Scientist: The starting design is a nanobody against a DUF4168 domain-containing protein from an unclassified Gloeocapsa.

Target sequence: MYLRRLCYLTLIASLVTYSISISAQSVDEQQINMYAQAALEIETHRQRAYQEIQTILGKTPPPIVCNQPRSYNSLPAAAEKVAISYCQTSENIVEKSGLTVTEFNQITQKISEDQELERRVQNVIIELQKP

Starting binder: QVQLQESGGGLVQPGGSLRLSCAASGRTFLILEMSWFRQAPGKEREFVATAYLIGGGTFYADSVQGRFTVSRDNAKNTVYLQMNSLKPEDTAVYYCAIRRLSPFVNEYYYWGQGTQVTVSS

Backbone model:
Amino acid sequence: MYLRRLCYLTLIASLVTYSISISAQSVDEQQINMYAQAALEIETHRQRAYQEIQTILGKTPPPIVCNQPRSYNSLPAAAEKVAISYCQTSENIVEKSGLTVTEFNQITQKISEDQELERRVQNVIIELQKP
Amino acid sequence: QVQLQESGGGLVQPGGSLRLSCAASGRTFLILEMSWFRQAPGKEREFVATAYLIGGGTFYADSVQGRFTVSRDNAKNTVYLQMNSLKPEDTAVYYCAIRRLSPFVNEYYYWGQGTQVTVSS
Repeated sequence: MYLRRLCYLTLIASLVTYSISISAQSVDEQQINMYAQAALEIETHRQRAYQEIQTILGKTPPPIVCNQPRSYNSLPAAAEKVAISYCQTSENIVEKSGLTVTEFNQITQKISEDQELERRVQNVIIELQKP
Repeated sequence: QVQLQESGGGLVQPGGSLRLSCAASGRTFLILEMSWFRQAPGKEREFVATAYLIGGGTFYADSVQGRFTVSRDNAKNTVYLQMNSLKPEDTAVYYCAIRRLSPFVNEYYYWGQGTQVTVSS
């Protein structure tokens, strides 16, 4: 019992230290720009895909979560093809931006947890949409 | 973290008009779409209209195309639904909903509490 507590505390301390280091270093201005560019481009494809799937289904599509194939693989074949194409295009856009999908998802999670980061990303998206 | 407040519902005669509003407060950054849904008693919630942040477009259910107009004021984080030529079948609770970022994680779904629209003589 005592040895299990010591191992637990050591693991917790390591995780906290790692988290602080990663958070302090992991989203710089270049990554914010890459993220914002990818998100802006993906959104155009998402709007088309969801509208097309709605036309095929005759009703609102379920949420399509590209890393969860169960979110779309039970759709009718035509709608499933649209979902697959949308997800492949989204992955390609992220990788062309200079991020991996893993990095993109980590930044998405950090945005959900950090309002200042969210504001910075929005400001870049606004700037990217200016003529 | 985001609160949505609908307003503008009420009782109206067939052929009449109403304008719904939905204001977002709290974490109002990166609201990529603001949407209206509706639910009649005993029926599933159905899509009505969406206004997009990026591209500025709109999208409508076939049943409301040409009668309803969705618009958004990004400075106020508010979406509007102008409903014209109302029919008894438009009677429902109308819900505002917003979506945030990412195709790869499930991070949608902030919903308002709804506003009642009743179309009857």

How does it sit?

Colleague: Every structure and outcome here is predicted, with no measurements behind it. Numbering runs sequentially along each chain, not by an antibody scheme.

The binder's three loops meet a mostly helical surface. In CDR1, Arg27, Phe29 and Leu30 gather around target Glu118. In CDR2, Tyr52 rests against target Gln47, and Ile54 against target Leu40, Glu43 and Ile125. In CDR3, Arg99 forms a salt bridge with target Glu43, while Phe104 reaches target Cys66, Ser90 and Val94. Each round is judged against the incumbent, the best design so far.

Scientist: True or false: Tyr52→Arg, Phe59→Ser and Ser102→Arg together strengthen binding.

Colleague: False; predicted binding gets far weaker. Arg52 only grazes target Gln47, and the small Ser59 loses the ring's framework contacts with target Gln51 and Gln54. Arg102 finds no steady partner, and the pose shifts. Losing aromatic packing may be the cost, but no edit is isolated.

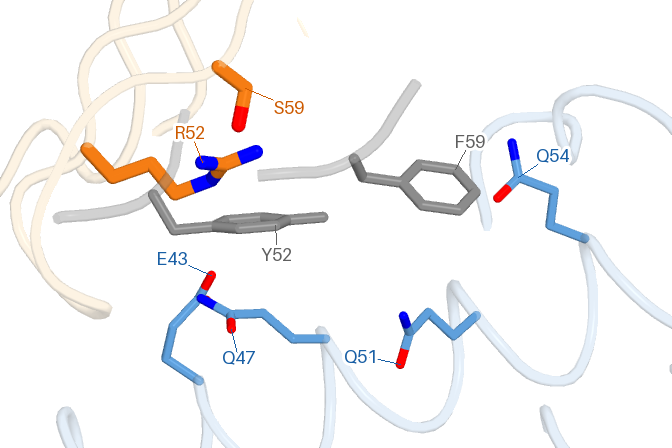
Tyr52→Arg and Phe59→Ser, with old side chains gray, new ones orange, and target residues including Gln47, Gln51 and Gln54 blue. Here and below, any dashes link polar atoms that lie close in one sampled model; the description keeps to bonds found in a majority of the models.

Scientist: Would you keep or drop a variant with Arg27→Lys, Tyr52→Ala and Ile54→Ala?

Colleague: Drop it; predicted binding suffers badly. No reliable pose emerges, so the new contacts are unknown. Lysine keeps the charge but may not reproduce Arg27's hydrogen bonds to the target backbone at Ile111 and Ser112, and both alanines remove packing surface.

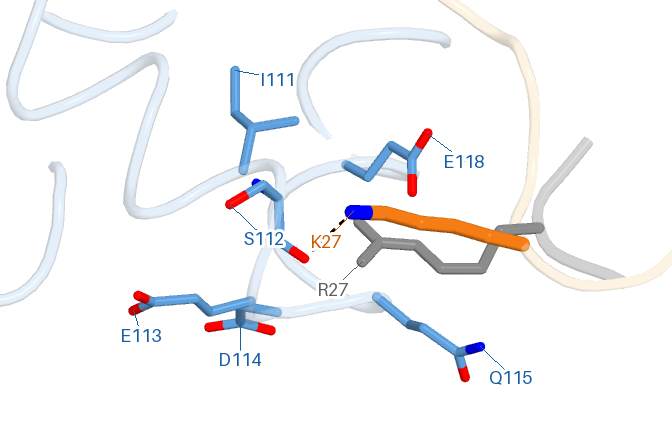
Arg27→Lys beside target Ile111, Ser112 and Glu118.

Scientist: Is it true that Arg99→Ile would leave binding unaffected?

Colleague: Yes, essentially unaffected in the prediction. Ile99 makes no lasting contact. The salt bridge to target Glu43 goes, but so does a positive charge close to target Arg46, so the two effects may cancel.

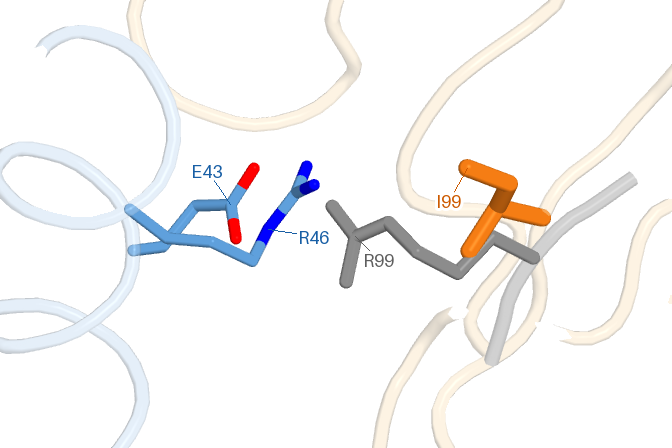
Arg99→Ile beside target Glu43 and Arg46.

Scientist: Is the binder worse than the incumbent after Thr28→Ile, Leu30→Phe and Ser102→Asp?

Colleague: No, it is predicted to bind about the same. Binder positions 28 and 102 hardly engage before or after. Phe30 keeps target Gln122 and trades target Glu118 and Val121 for Ile125, perhaps an even exchange. The edits are not carried forward.

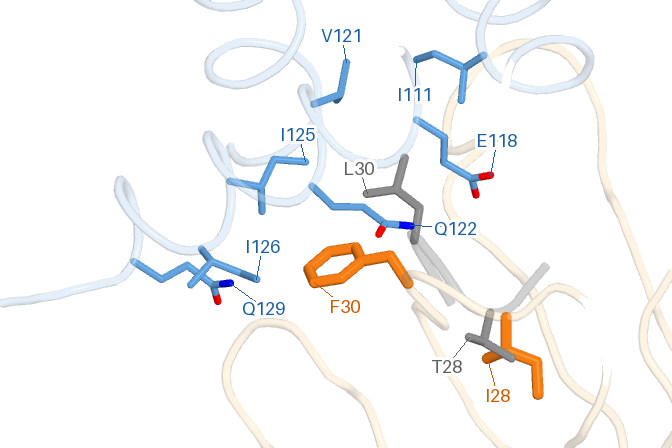
Leu30→Phe and Thr28→Ile near target Val121, Gln122 and Ile125.

Scientist: What is your best estimate for Leu30→Asn, Ile54→Val and Leu101→Val: do they strengthen, weaken or preserve binding?

Colleague: They weaken it, by this prediction. Polar Asn30 only brushes the patch leucine covers, Val54 no longer reaches target Ile125, and Val101 leaves target Tyr35 for Arg46. Reduced hydrophobic contact is a plausible shared cause.

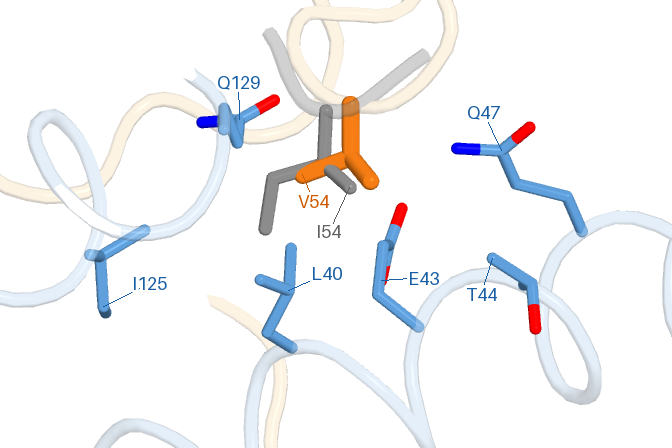
Ile54→Val among target Leu40, Glu43, Gln47 and Ile125.

Scientist: Which direction does binding move with Tyr52→Lys?

Colleague: Steeply downward, as computed. The binder has no trustworthy placement, so contacts cannot explain it. Possibly a flexible, charged chain is a poor substitute for a flat ring against target Gln47.

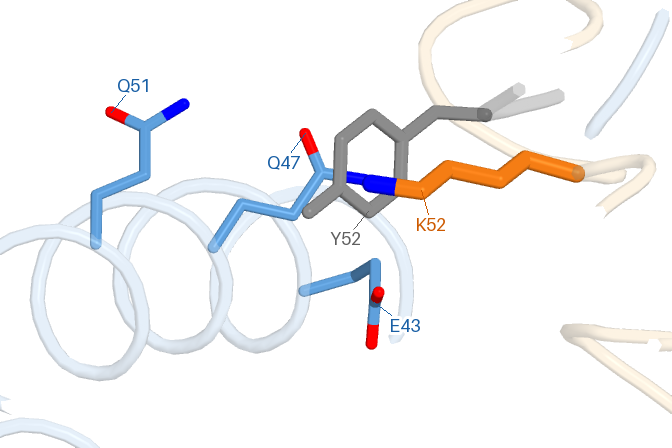
Tyr52→Lys near target Glu43, Gln47 and Gln51.

Scientist: True or false: Ile54→Leu, Phe59→Ser and Arg99→Trp strengthen binding.

Colleague: False; modelled binding gets much weaker. The edits reshape the side chain against target Leu40, remove the ring against target Gln51, and put a bulky neutral group where arginine pairs with target Glu43. Without a dependable pose, the cause stays open.

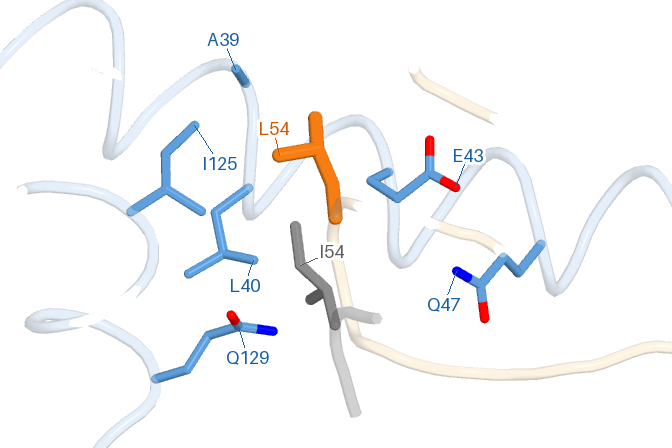
Ile54→Leu among target Leu40, Glu43 and Ile125.

Scientist: Keep or drop Arg27→Ile, Leu30→Gly and Leu101→Ile?

Colleague: Drop them; binding is expected to suffer. Ile27 loses arginine's hydrogen bonds and its salt bridge to target Glu118. Gly30 has no side chain to lay against target Val121, and Ile101 only skims target Tyr35. Binder Phe29 also loses contacts, suggesting a loosened CDR1.

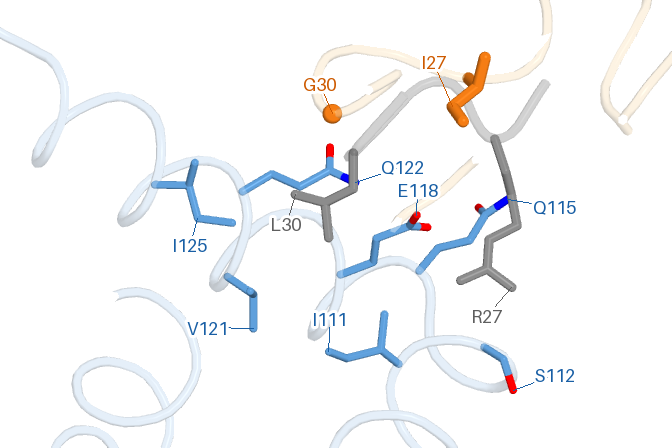
Arg27→Ile and Leu30→Gly near target Ser112, Glu118 and Gln122.

Scientist: Would Arg27→Met, Leu101→Lys and Val105→Phe leave binding unaffected?

Colleague: No, predicted binding drops sharply. Methionine cannot keep the salt bridge to target Glu118, lysine brings charge where leucine meets target Tyr35, and phenylalanine enlarges a barely engaged residue. The pose is too uncertain to say which matters.

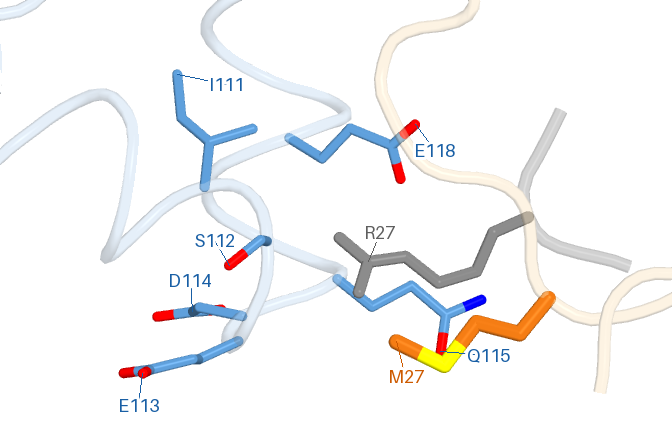
Arg27→Met beside target Ser112, Gln115 and Glu118.

Scientist: Is the binder worse than the incumbent after Tyr52→Phe, Arg99→Gly and Tyr109→Leu?

Colleague: Yes, it is computed to bind far worse. Phe52 still meets target Gln47, Gly99 loses arginine's contacts, and Leu109 gains a backbone hydrogen bond to target Arg4. The binder shifts, and its Leu30 leaves target Glu118 and Val121. Glycine might make CDR3 too flexible, though this round cannot establish that.

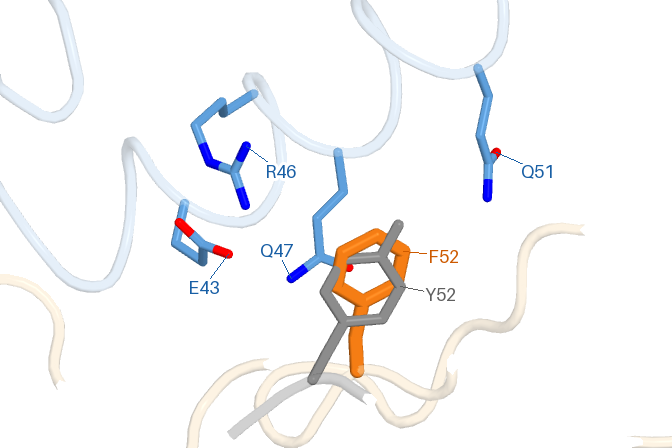
Tyr52→Phe near target Arg46, Gln47 and Gln51.

Scientist: By your best estimate, does Tyr52→Ala alone strengthen, weaken or preserve binding?

Colleague: It weakens predicted binding. Ala52 loses target Gln47, the pose moves, and binder Arg27 loses its hydrogen bonds to the target backbone. New contacts from binder Phe29 and Leu53 apparently fail to compensate. The tyrosine may help position the whole binder.

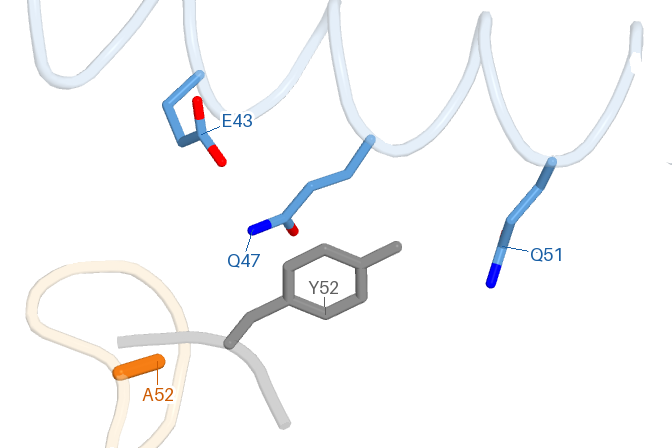
Tyr52→Ala near target Glu43, Gln47 and Gln51.

Scientist: Which way does binding move with Phe29→Gly, Pro103→Leu and Asn106→Leu?

Colleague: Strongly upward in the prediction, and this variant replaces the starting design as incumbent. Where Asn106 only brushes target Val65, Leu106 nestles among target Tyr50, Ile53, Ile64, Ala83 and Tyr86, and its backbone hydrogen-bonds to target Arg46 and Ile64. Leu103 turns proline's glancing contacts into packing against target Val94 and Phe104.

Gly29 gives up the ring's contacts. In the shifted pose, binder Arg27 pairs with target Glu113, and binder Leu53 meets target Gln122 and Ile125. Burying leucines against nonpolar surface probably helps, but the three edits share the credit.

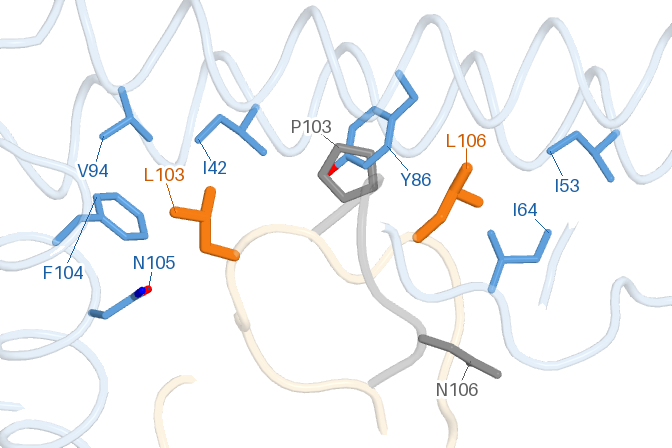
Asn106→Leu and Pro103→Leu among target Ile53, Ile64, Tyr86, Val94 and Phe104, with the old binder laid onto the new pose.

Scientist: True or false: Arg99→Gln strengthens this incumbent's binding.

Colleague: False; computed binding gets far weaker. Gln99 hydrogen-bonds to target Arg46 but gives up the salt bridge to target Glu43. Binder Ile54 and Leu106 also lose backbone hydrogen bonds. Since isoleucine is tolerated here in the starting design, these knock-on losses may matter more than charge alone.

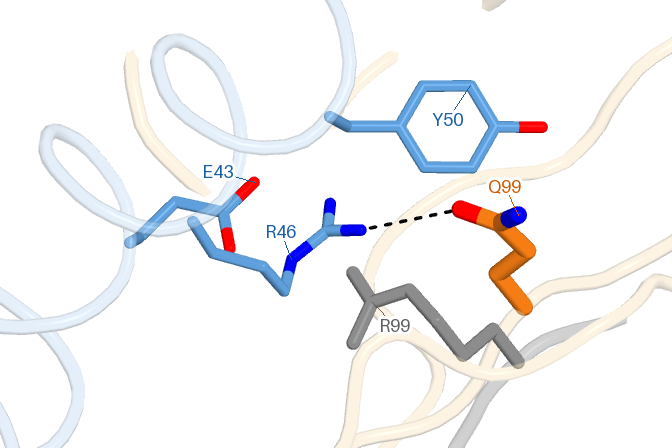
Arg99→Gln beside target Glu43, Arg46 and Tyr50.

Scientist: Would you keep or drop Leu30→Ile?

Colleague: Keep it; predicted binding improves, making this the incumbent. In the current pose, Leu30 rests only on target Gln122, whereas Ile30 also reaches target Ile111, Val121 and Ile125. The two are equal in size, so branching nearer the backbone seems to fit this hydrophobic patch better.

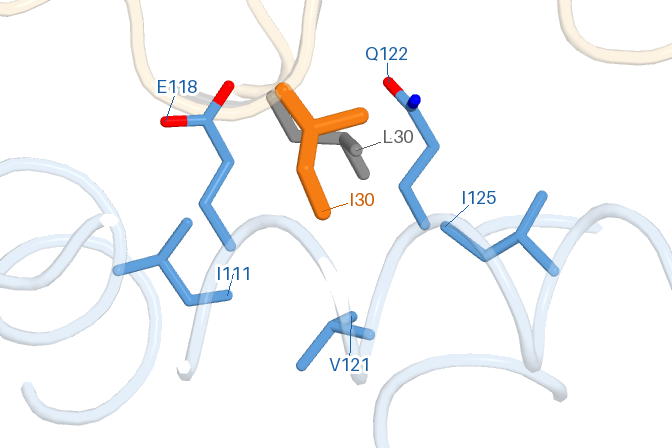
Leu30→Ile among target Ile111, Val121, Gln122 and Ile125.

Scientist: With Ile30 in the binder, would Arg99→Gln leave binding unaffected?

Colleague: No, modelled binding again falls a long way. Glutamine makes the same trade of salt bridge for hydrogen bond. Binder Ile54 again loses its bond to target Gln47, and binder Ile30 and Leu53 both come away from target Ile125, suggesting that the disturbance spreads.

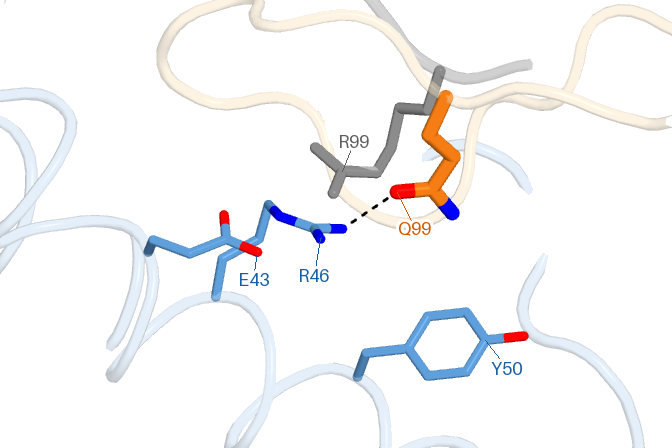
Arg99→Gln with target Glu43, Arg46 and Tyr50.

Scientist: Is the binder worse than the incumbent after Arg27→Tyr, Arg99→Asn and Tyr108→His?

Colleague: No, its predicted binding is about the same, so the incumbent stays. Tyr27 replaces a salt bridge with packing against target Ser112 and Glu113. Asn99 loses the pairing with target Glu43, and position 108 remains marginal. New contacts from binder Leu32 and Phe37 may offset the losses.

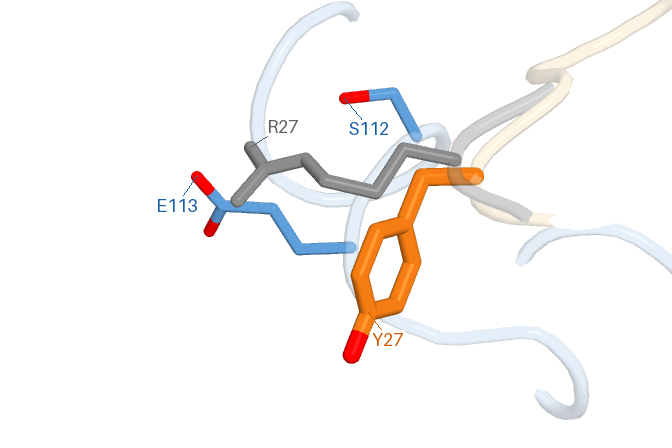
Arg27→Tyr beside target Ser112 and Glu113.

Scientist: Would you estimate that Arg99→Gln, Phe104→Asn and Glu107→Ile strengthen, weaken or preserve binding?

Colleague: They strengthen it, by this prediction, and all three are kept. Ile107 retains glutamate's contacts with target Tyr50 and Pro63 and its backbone bond to target Ile64, and now packs against that isoleucine too. Asn104 sheds the ring's packing but keeps the backbone bond to target Cys66, while binder Leu103 gains target Ser90. Gln99 only grazes target Arg46.

A nonpolar residue at binder position 107 plausibly suits those neighbors. Arg99→Gln alone is harmful in the predictions, so its companions seem to offset or alter its effect, though their contributions cannot be separated.

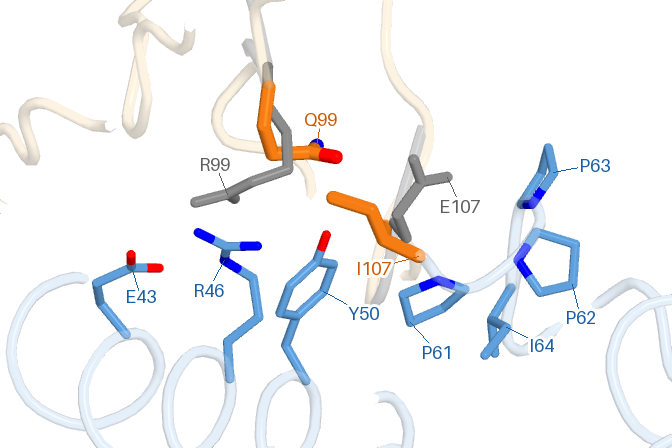
Glu107→Ile and Arg99→Gln near target Arg46, Tyr50, Pro63 and Ile64.

Scientist: Which design is best overall?

Colleague: That one, with a confidently modelled interface and far better predicted binding than the start. It carries Phe29→Gly, Leu30→Ile, Arg99→Gln, Pro103→Leu, Phe104→Asn, Asn106→Leu and Glu107→Ile.

Final binder: QVQLQESGGGLVQPGGSLRLSCAASGRTGIILEMSWFRQAPGKEREFVATAYLIGGGTFYADSVQGRFTVSRDNAKNTVYLQMNSLKPEDTAVYYCAIQRLSLNVLIYYYWGQGTQVTVSS

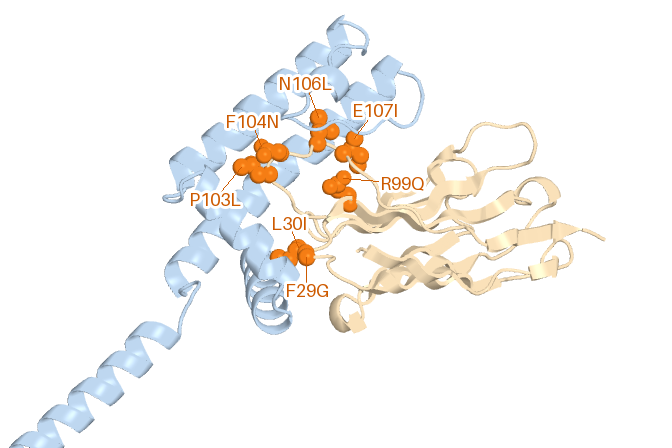
The whole final complex, with the target pale blue, the binder pale orange and side chains that differ from the start as orange spheres.

Scientist: What does this target want from a binder?

Colleague: The predictions favor aliphatic side chains on its hydrophobic patches, supported by backbone hydrogen bonds. In CDR3, that means Leu103 against target Val94 and Phe104, and Leu106 and Ile107 around target Tyr50 and Ile64, with backbone pairing to target Ile64 and Cys66. Those choices come from combined edits. The one isolated gain is binder Ile30, against target Ile111, Val121 and Ile125.

In CDR2, they favor keeping Tyr52's ring on target Gln47 and, less certainly, Leu53 and Ile54 around target Ile125. They argue against small or positively charged residues at binder position 52 and, from combined edits only, against glycine or asparagine at 30 and serine at 59. Salt bridges from binder positions 27 and 99 appear replaceable in some settings, but glutamine at 99 is disfavored without its accompanying edits.